# Fitting an antibody to a copper chaperone

A methionine opens the chain of this Cytophagales copper chaperone, placing a flexible, greasy side chain beside a patch of strands and a glycine-rich tail. That surface is the site for a series of antibody Fv variants.

Target: MKIIKFKTNIESEEALTKVASYLDKEESISRWHVDTESKDKLLSVSGTDLDPHRIENVVQQAGYKAEIIRVVGIGGKDL

Starting antibody: VH: QITLKESGPTLVKPTQTLTLTCTFSGFSLNTRGVLLSWIRQPPGKALEWLALIDFDNFVVNNPSLKSRLTVTKDTSKNQVVLTMTNMDPVDTATYYCARSYGSLDFDYWGQGTLVTVSS VL: DIQMTQSPSSLSTSVGDRVTITCRASQGIGSHLAWYQQKPGKAPKLLIYEASKLHSGVASRFSGSGSGTDFTFTISSLQPEDVATYFCQQLRSMPLTFGQGTKLEIK

Modelled complex:
Amino acid sequence: MKIIKFKTNIESEEALTKVASYLDKEESISRWHVDTESKDKLLSVSGTDLDPHRIENVVQQAGYKAEIIRVVGIGGKDL
Amino acid sequence: QITLKESGPTLVKPTQTLTLTCTFSGFSLNTRGVLLSWIRQPPGKALEWLALIDFDNFVVNNPSLKSRLTVTKDTSKNQVVLTMTNMDPVDTATYYCARSYGSLDFDYWGQGTLVTVSS
Amino acid sequence: DIQMTQSPSSLSTSVGDRVTITCRASQGIGSHLAWYQQKPGKAPKLLIYEASKLHSGVASRFSGSGSGTDFTFTISSLQPEDVATYFCQQLRSMPLTFGQGTKLEIK
């Protein structure tokens, strides 16, 4: 199980709605949240078999950007 | 020295909302890779993981309880707060807060607080 | 959810004996398993992480092995202070789940 953090440009309720229509379809995602009030518009994603590259692509398909900055949980060497 | 301590009511009535506070010292929840979990143990039964909160305020709840749970933190007070709605006698348990670092095994635990749900 | 099943549920044996407790996961968890000791009225204490690695300050008579679905916890020579309940925890997926425990007693 991992929690992955992404820096994004998801900053509005409209952006959240668009991104939600894509992220909610990802079966590997147990939960996600965007802190739109943070400087980095931090996207947090939890799941068992997360592929950060796939998540970046899914956010890009919604019209936004995500860049991996951190992995937390099992194998959290790069904390 | 890392310590955690749970505080809150020891007796609640059915349907009431439980609020528990974990006060900790010797580490910061702002430290990368640190997480704090709430875990409960009904008398004589297995431990049940309830929720975690991480250093970026990301909360993951146990799906079986997710609509009942709210977890928040106050980094300036070194506190994490669990709120659990609609308490029932089956929720009678010892409630723990526990730290994990880098992985999701729990290396430091509070002493626990017994919460009894009864009329 | 991944269910963790321990065997036996209770065990009574003598000081100096070798103790073996097993834990089985309902699906593969790799080596993402921890073992805990819990004494009555106390919080759990982490003994083993990553299935086989000894946590800091834990006595060398404790060990763990296994991967996938079948895991073993061993006390090489039981001491009086080892009377407790022992249980496993998987950390492969959410929700994190625990075994029901094995109560260890001395004859």

Every structure and binding verdict here comes from computation, not experiment. Numbering is sequential along each chain, and each trial alters the current lead, the best design so far.

## The light-chain edge and the strand face

Problem: If light-chain M94E were made in CDR-L3, would predicted binding suffer?

Solution: No, it is predicted to improve greatly. Like methionine, glutamate rests against target M1, but it adds hydrogen bonds to target S30 and the G47 backbone. A polar tip probably suits this polar edge. The variant becomes the current lead.

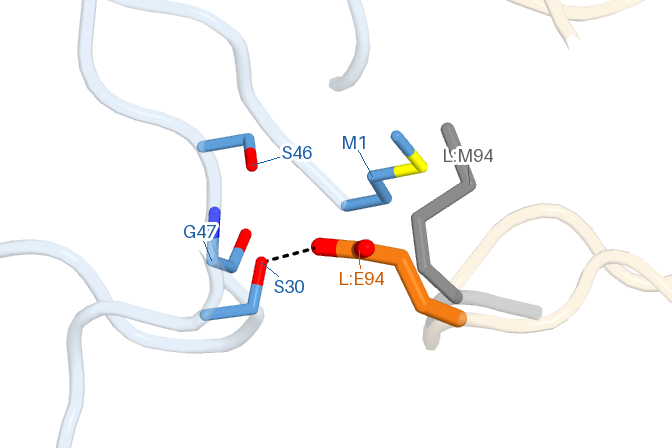
Light-chain M94E, with the old side chain gray, the new one orange, and target M1, S30, S46 and G47 blue. Each close-up shows one of several predicted models, with close polar atoms joined by dashes; the description keeps to bonds found in a majority of the models.

Problem: Does the heavy-chain D56G variant, in CDR-H2, lose predicted affinity?

Solution: Yes, a great deal. Aspartate lies against target K5 and L42 and forms a salt bridge with the lysine. With glycine, the antibody cannot be placed reliably, plausibly because that charge pairing is gone.

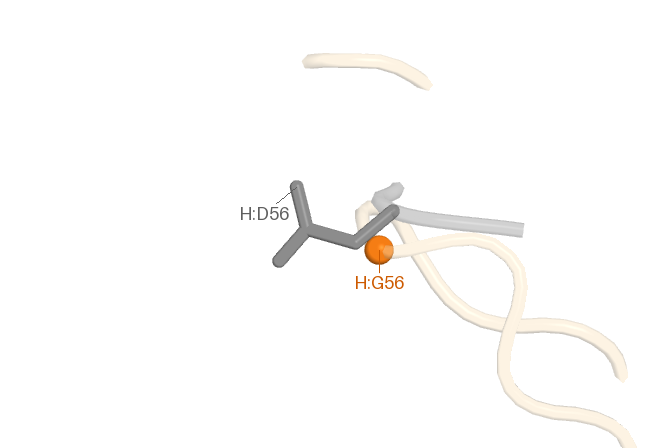
Heavy-chain D56G, with the previous binder overlaid on the new pose.

Problem: Gain, loss or no change from heavy-chain L35D and Y101P?

Solution: A large predicted loss. L35, in CDR-H1, meets target V72, while Y101, in CDR-H3, grazes target K77. The variant has no trustworthy pose. Either a charge beside valine or a proline constraining the loop could be responsible.

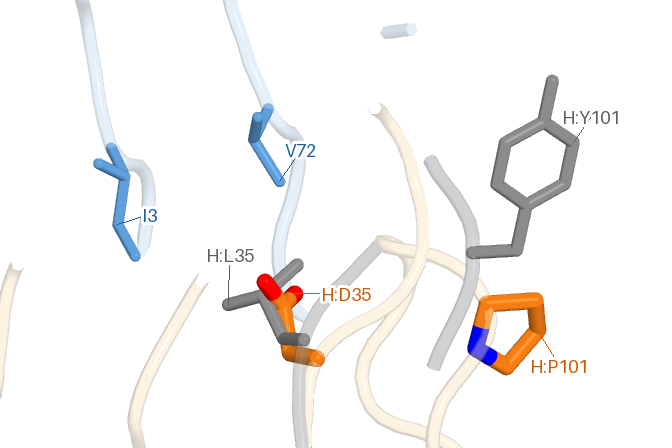
Heavy-chain L35D and Y101P with target I3 and V72.

## Around the target's two ends

Problem: Is heavy-chain F55M with L104Y affinity-enhancing, affinity-reducing or neutral?

Solution: Affinity-enhancing, by prediction, and both changes join the current lead. F55 leans on target K5, R70 and V72, whereas methionine only brushes R70. Tyrosine keeps leucine's contacts with target M1 and G73. Elsewhere, heavy-chain L52 eases off target I3, and light-chain E94 loses its bond to target S30. These contacts do not explain the gain.

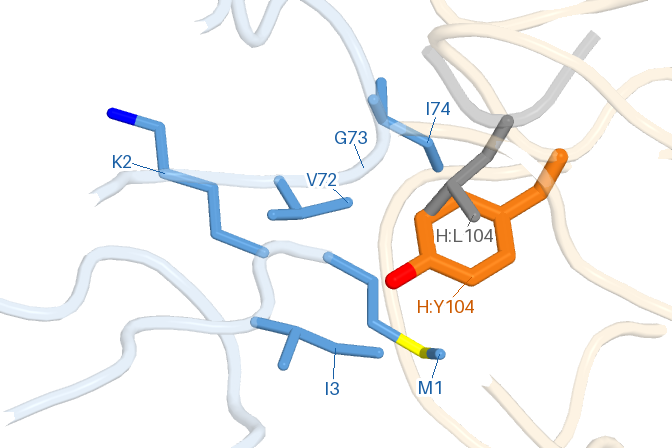
Heavy-chain L104Y with target M1, I3, G73 and I74.

Problem: Is binding lost with light-chain H32E, in CDR-L1?

Solution: No, it is predicted to be preserved. Histidine sits against target I74, while glutamate only skims I74 and M1, suggesting that this packing matters little. The current lead stays.

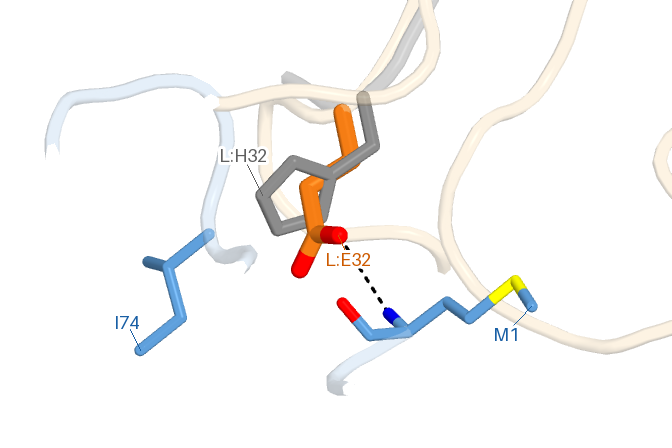
Light-chain H32E with target M1 and I74.

Problem: Would heavy-chain R32P, in CDR-H1, be a gain or a loss for predicted binding?

Solution: Neither one, so arginine stays. Proline keeps the contact with target R70 but gives up a salt bridge to target D78. That bridge may be worth little when it also puts two arginines side by side.

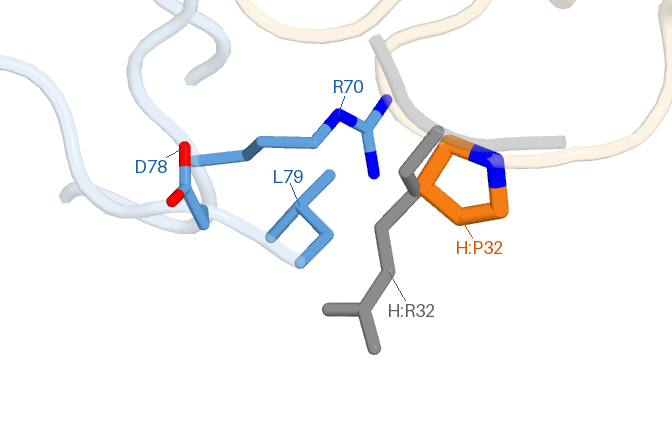
Heavy-chain R32P with target R70, D78 and L79.

## The strands and their polar rim

Problem: If heavy-chain G33D and light-chain E94T were made, would binding suffer?

Solution: No, it is expected to hold steady, and neither is kept. Heavy-chain position 33 remains at the fringe of target V72. Threonine retains target M1 but drops glutamate's hydrogen bonds to target S46 and the G47 backbone. New contacts may compensate: heavy-chain L35 reaches target I74, and light-chain H32 bonds to the target G75 backbone.

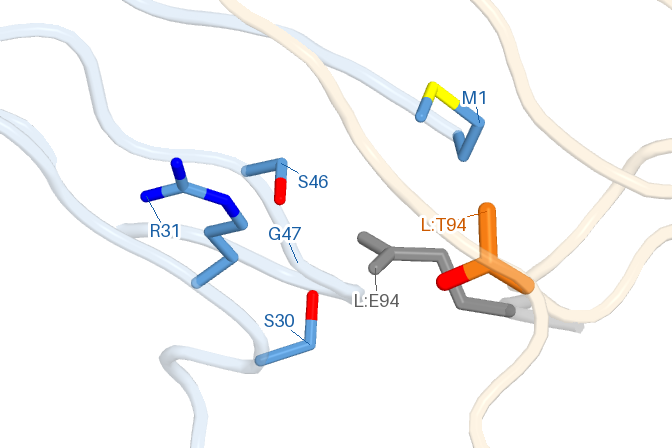
Light-chain E94T with target M1, S30, S46 and G47.

Problem: Does the variant with heavy-chain V59L and light-chain E94H lose affinity?

Solution: Yes, predicted affinity falls sharply. Leucine preserves valine's backbone hydrogen bond to target R31. Histidine still meets target M1, but trades the S46 and G47 bonds for packing against S30 and a backbone bond to T48. The ring may fit this rim poorly, though neither change is tested alone.

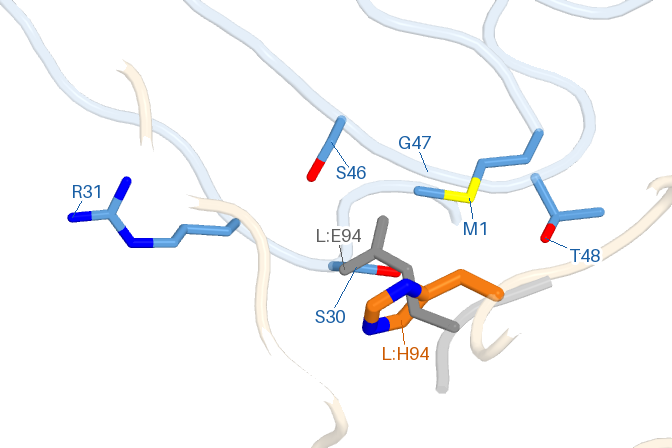
Light-chain E94H with target M1, S30, S46, G47 and T48.

Problem: Gain, loss or no change from heavy-chain V60I, in CDR-H2?

Solution: No change in predicted binding. Valine hardly reaches target S46, while the larger isoleucine settles against both S46 and I3. The added contact brings no clear benefit, and valine stays.

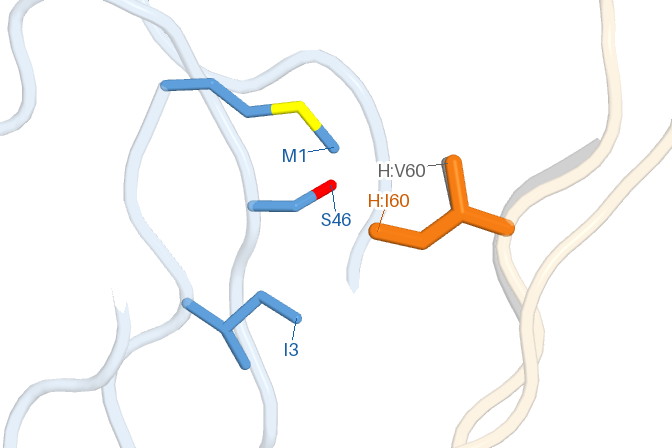
Heavy-chain V60I with target M1, I3 and S46.

Problem: Is heavy-chain D54W with F58Y affinity-enhancing, affinity-reducing or neutral?

Solution: Strongly affinity-reducing, by prediction. D54 forms a salt bridge with target K5, and F58 lies across target I3, R31 to H33 and S44 to S46. No dependable pose emerges for the variant. Tryptophan replaces a charge with bulk, and tyrosine adds a hydroxyl in close quarters, so either could disrupt CDR-H2's fit.

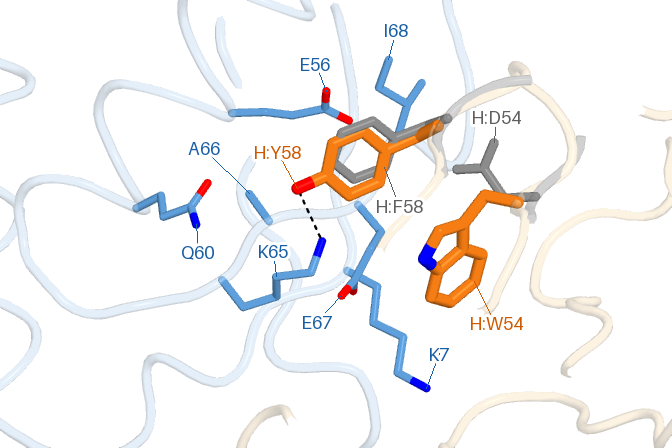
Heavy-chain D54W and F58Y, with the previous binder overlaid on the new pose near target K7, E56, Q60 and E67.

## CDR-H3 and the glycine-rich tail

Problem: Is binding lost with heavy-chain Y104I?

Solution: No, modelled binding is preserved. Tyrosine touches target M1 and G73. Isoleucine keeps only G73, while heavy-chain L35 picks up target I3. An aromatic ring seems optional here, though the current lead retains it.

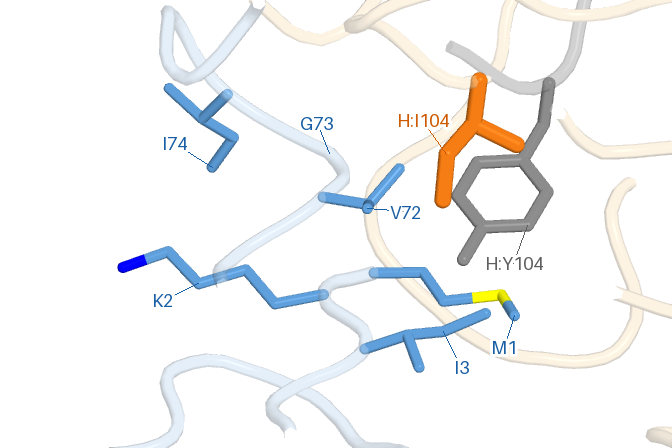
Heavy-chain Y104I with target M1, I3 and G73.

Problem: Would heavy-chain S103L be a gain or a loss for predicted binding?

Solution: Neither one, and serine stays. It lightly skirts target G73 to G75, whereas leucine rests on G76, and light-chain H32 gains a bond to the target G75 backbone. Glycines probably offer leucine little surface to bury.

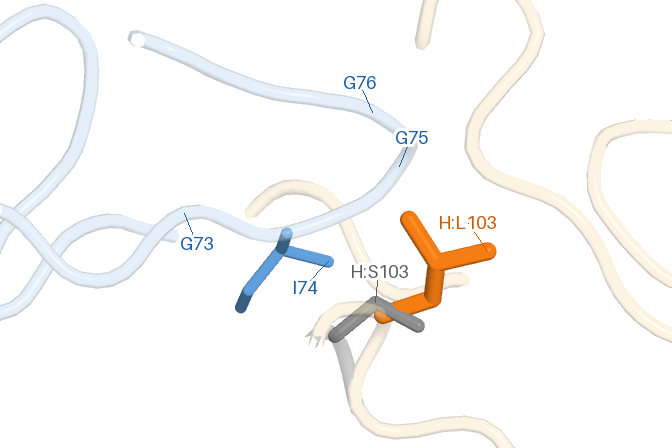
Heavy-chain S103L with target G73, I74, G75 and G76.

## CDR-H2 on the strand face

Problem: If heavy-chain L52T and D56E were made, would binding suffer?

Solution: No, it is predicted to hold steady, and neither is kept. Threonine loses leucine's faint contacts with target M1 and I3. Glutamate preserves aspartate's salt bridges to target K5 and R70 and its contact with L42, suggesting that charge matters more than length. Meanwhile, light-chain E94 switches its bonding from target S46 and G47 to S30.

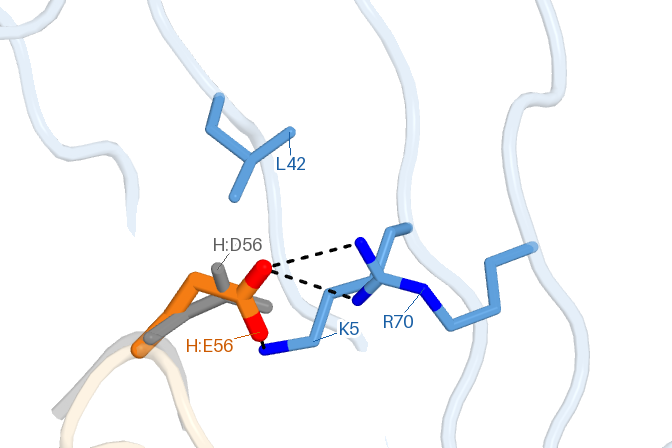
Heavy-chain D56E with target K5, L42 and R70.

Problem: Does the variant with heavy-chain F58M and light-chain E94R lose affinity?

Solution: Yes, the computed loss is large. Methionine covers most of phenylalanine's footprint but misses target H33. Arginine leaves target M1, S46 and G47 to bond with the S30 backbone, and heavy-chain R32 now sits near the like-charged target R70. Losing the flat ring, reversing the charge at light-chain 94, or both may account for the drop.

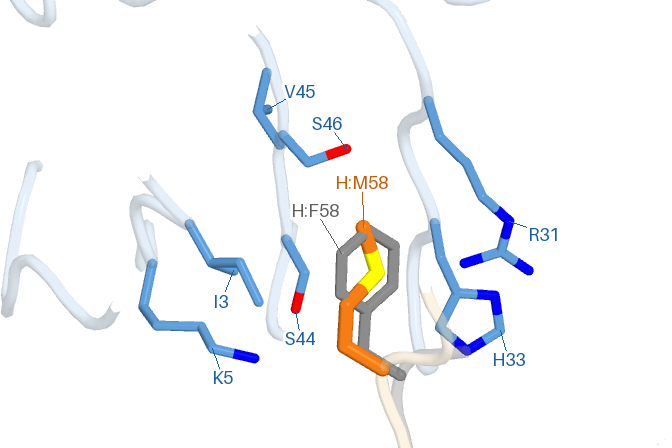
Heavy-chain F58M with target I3, R31, H33 and S44 to S46.

## The margins of the heavy-chain loops

Problem: Gain, loss or no change from heavy-chain D105G, in CDR-H3?

Solution: A predicted gain, which joins the current lead. Neither residue makes lasting contact with the target, so the effect looks indirect. Heavy-chain G102 gains a backbone hydrogen bond with target G75, heavy-chain L35 meets target I3, and light-chain S93 bonds to target T48, although heavy-chain Y104 leaves target M1. Glycine may let the loop settle more comfortably.

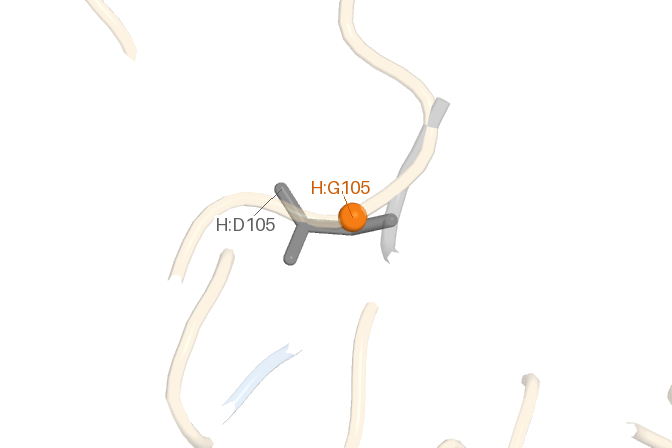
A close view of heavy-chain D105G.

Problem: Is heavy-chain G33Q, in CDR-H1, affinity-enhancing, affinity-reducing or neutral?

Solution: Neutral, by prediction, so glycine stays. It just grazes target V72, and glutamine finds no consistent partner, as might be expected at a peripheral position.

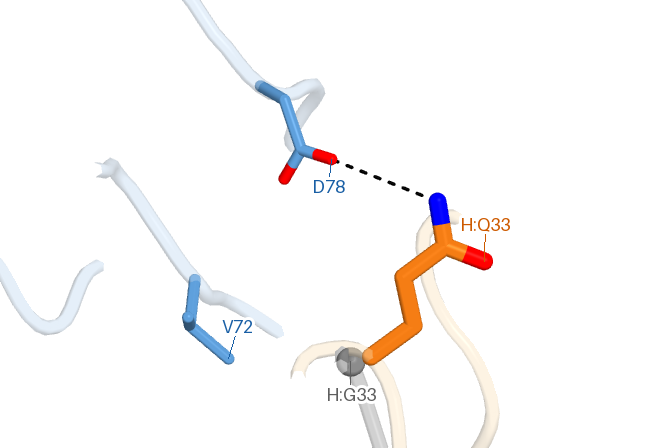
Heavy-chain G33Q with target V72 and D78.

## The whole interface

The best design combines light-chain M94E with heavy-chain F55M, L104Y and D105G. Its predicted binding ranks far above the start, and its interface is modelled with confidence.

Final antibody: VH: QITLKESGPTLVKPTQTLTLTCTFSGFSLNTRGVLLSWIRQPPGKALEWLALIDMDNFVVNNPSLKSRLTVTKDTSKNQVVLTMTNMDPVDTATYYCARSYGSYGFDYWGQGTLVTVSS VL: DIQMTQSPSSLSTSVGDRVTITCRASQGIGSHLAWYQQKPGKAPKLLIYEASKLHSGVASRFSGSGSGTDFTFTISSLQPEDVATYFCQQLRSEPLTFGQGTKLEIK

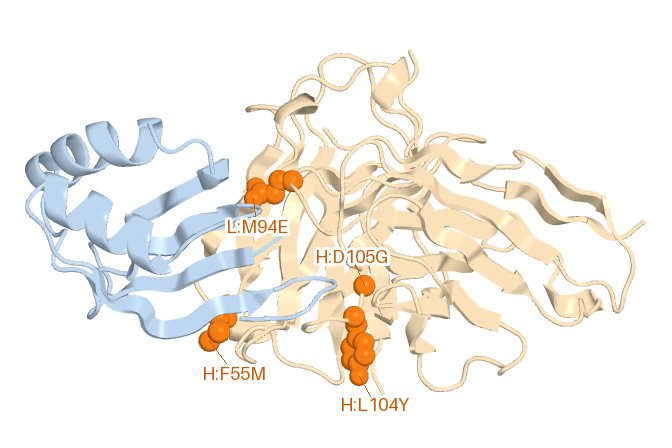
The final complex, with the target pale blue, the binder pale orange and side chains that differ from the start as orange spheres.

On the strand face, the predictions favor acids at heavy-chain 54 and 56, facing target K5 and, for 56, R70. Either aspartate or glutamate appears to serve at 56. They also favor keeping heavy-chain F58 across the strands and hydrophobic heavy-chain L35 near target I3 and I74, though the evidence for 35, 54 and 58 comes from paired changes.

Near target M1, the predictions favor glutamate at light-chain 94, with threonine apparently tolerated. Backbone hydrogen bonds tie CDR-L3 to target M1 and CDR-H3 to target G75, and glycine is preferred over aspartate at heavy-chain 105. Extra bulk at heavy-chain 33, 60 or 103 buys little. The predictions argue against stripping the acid from heavy-chain 56 and, less certainly, against a charge at heavy-chain 35, proline at heavy-chain 101, or histidine or arginine at light-chain 94.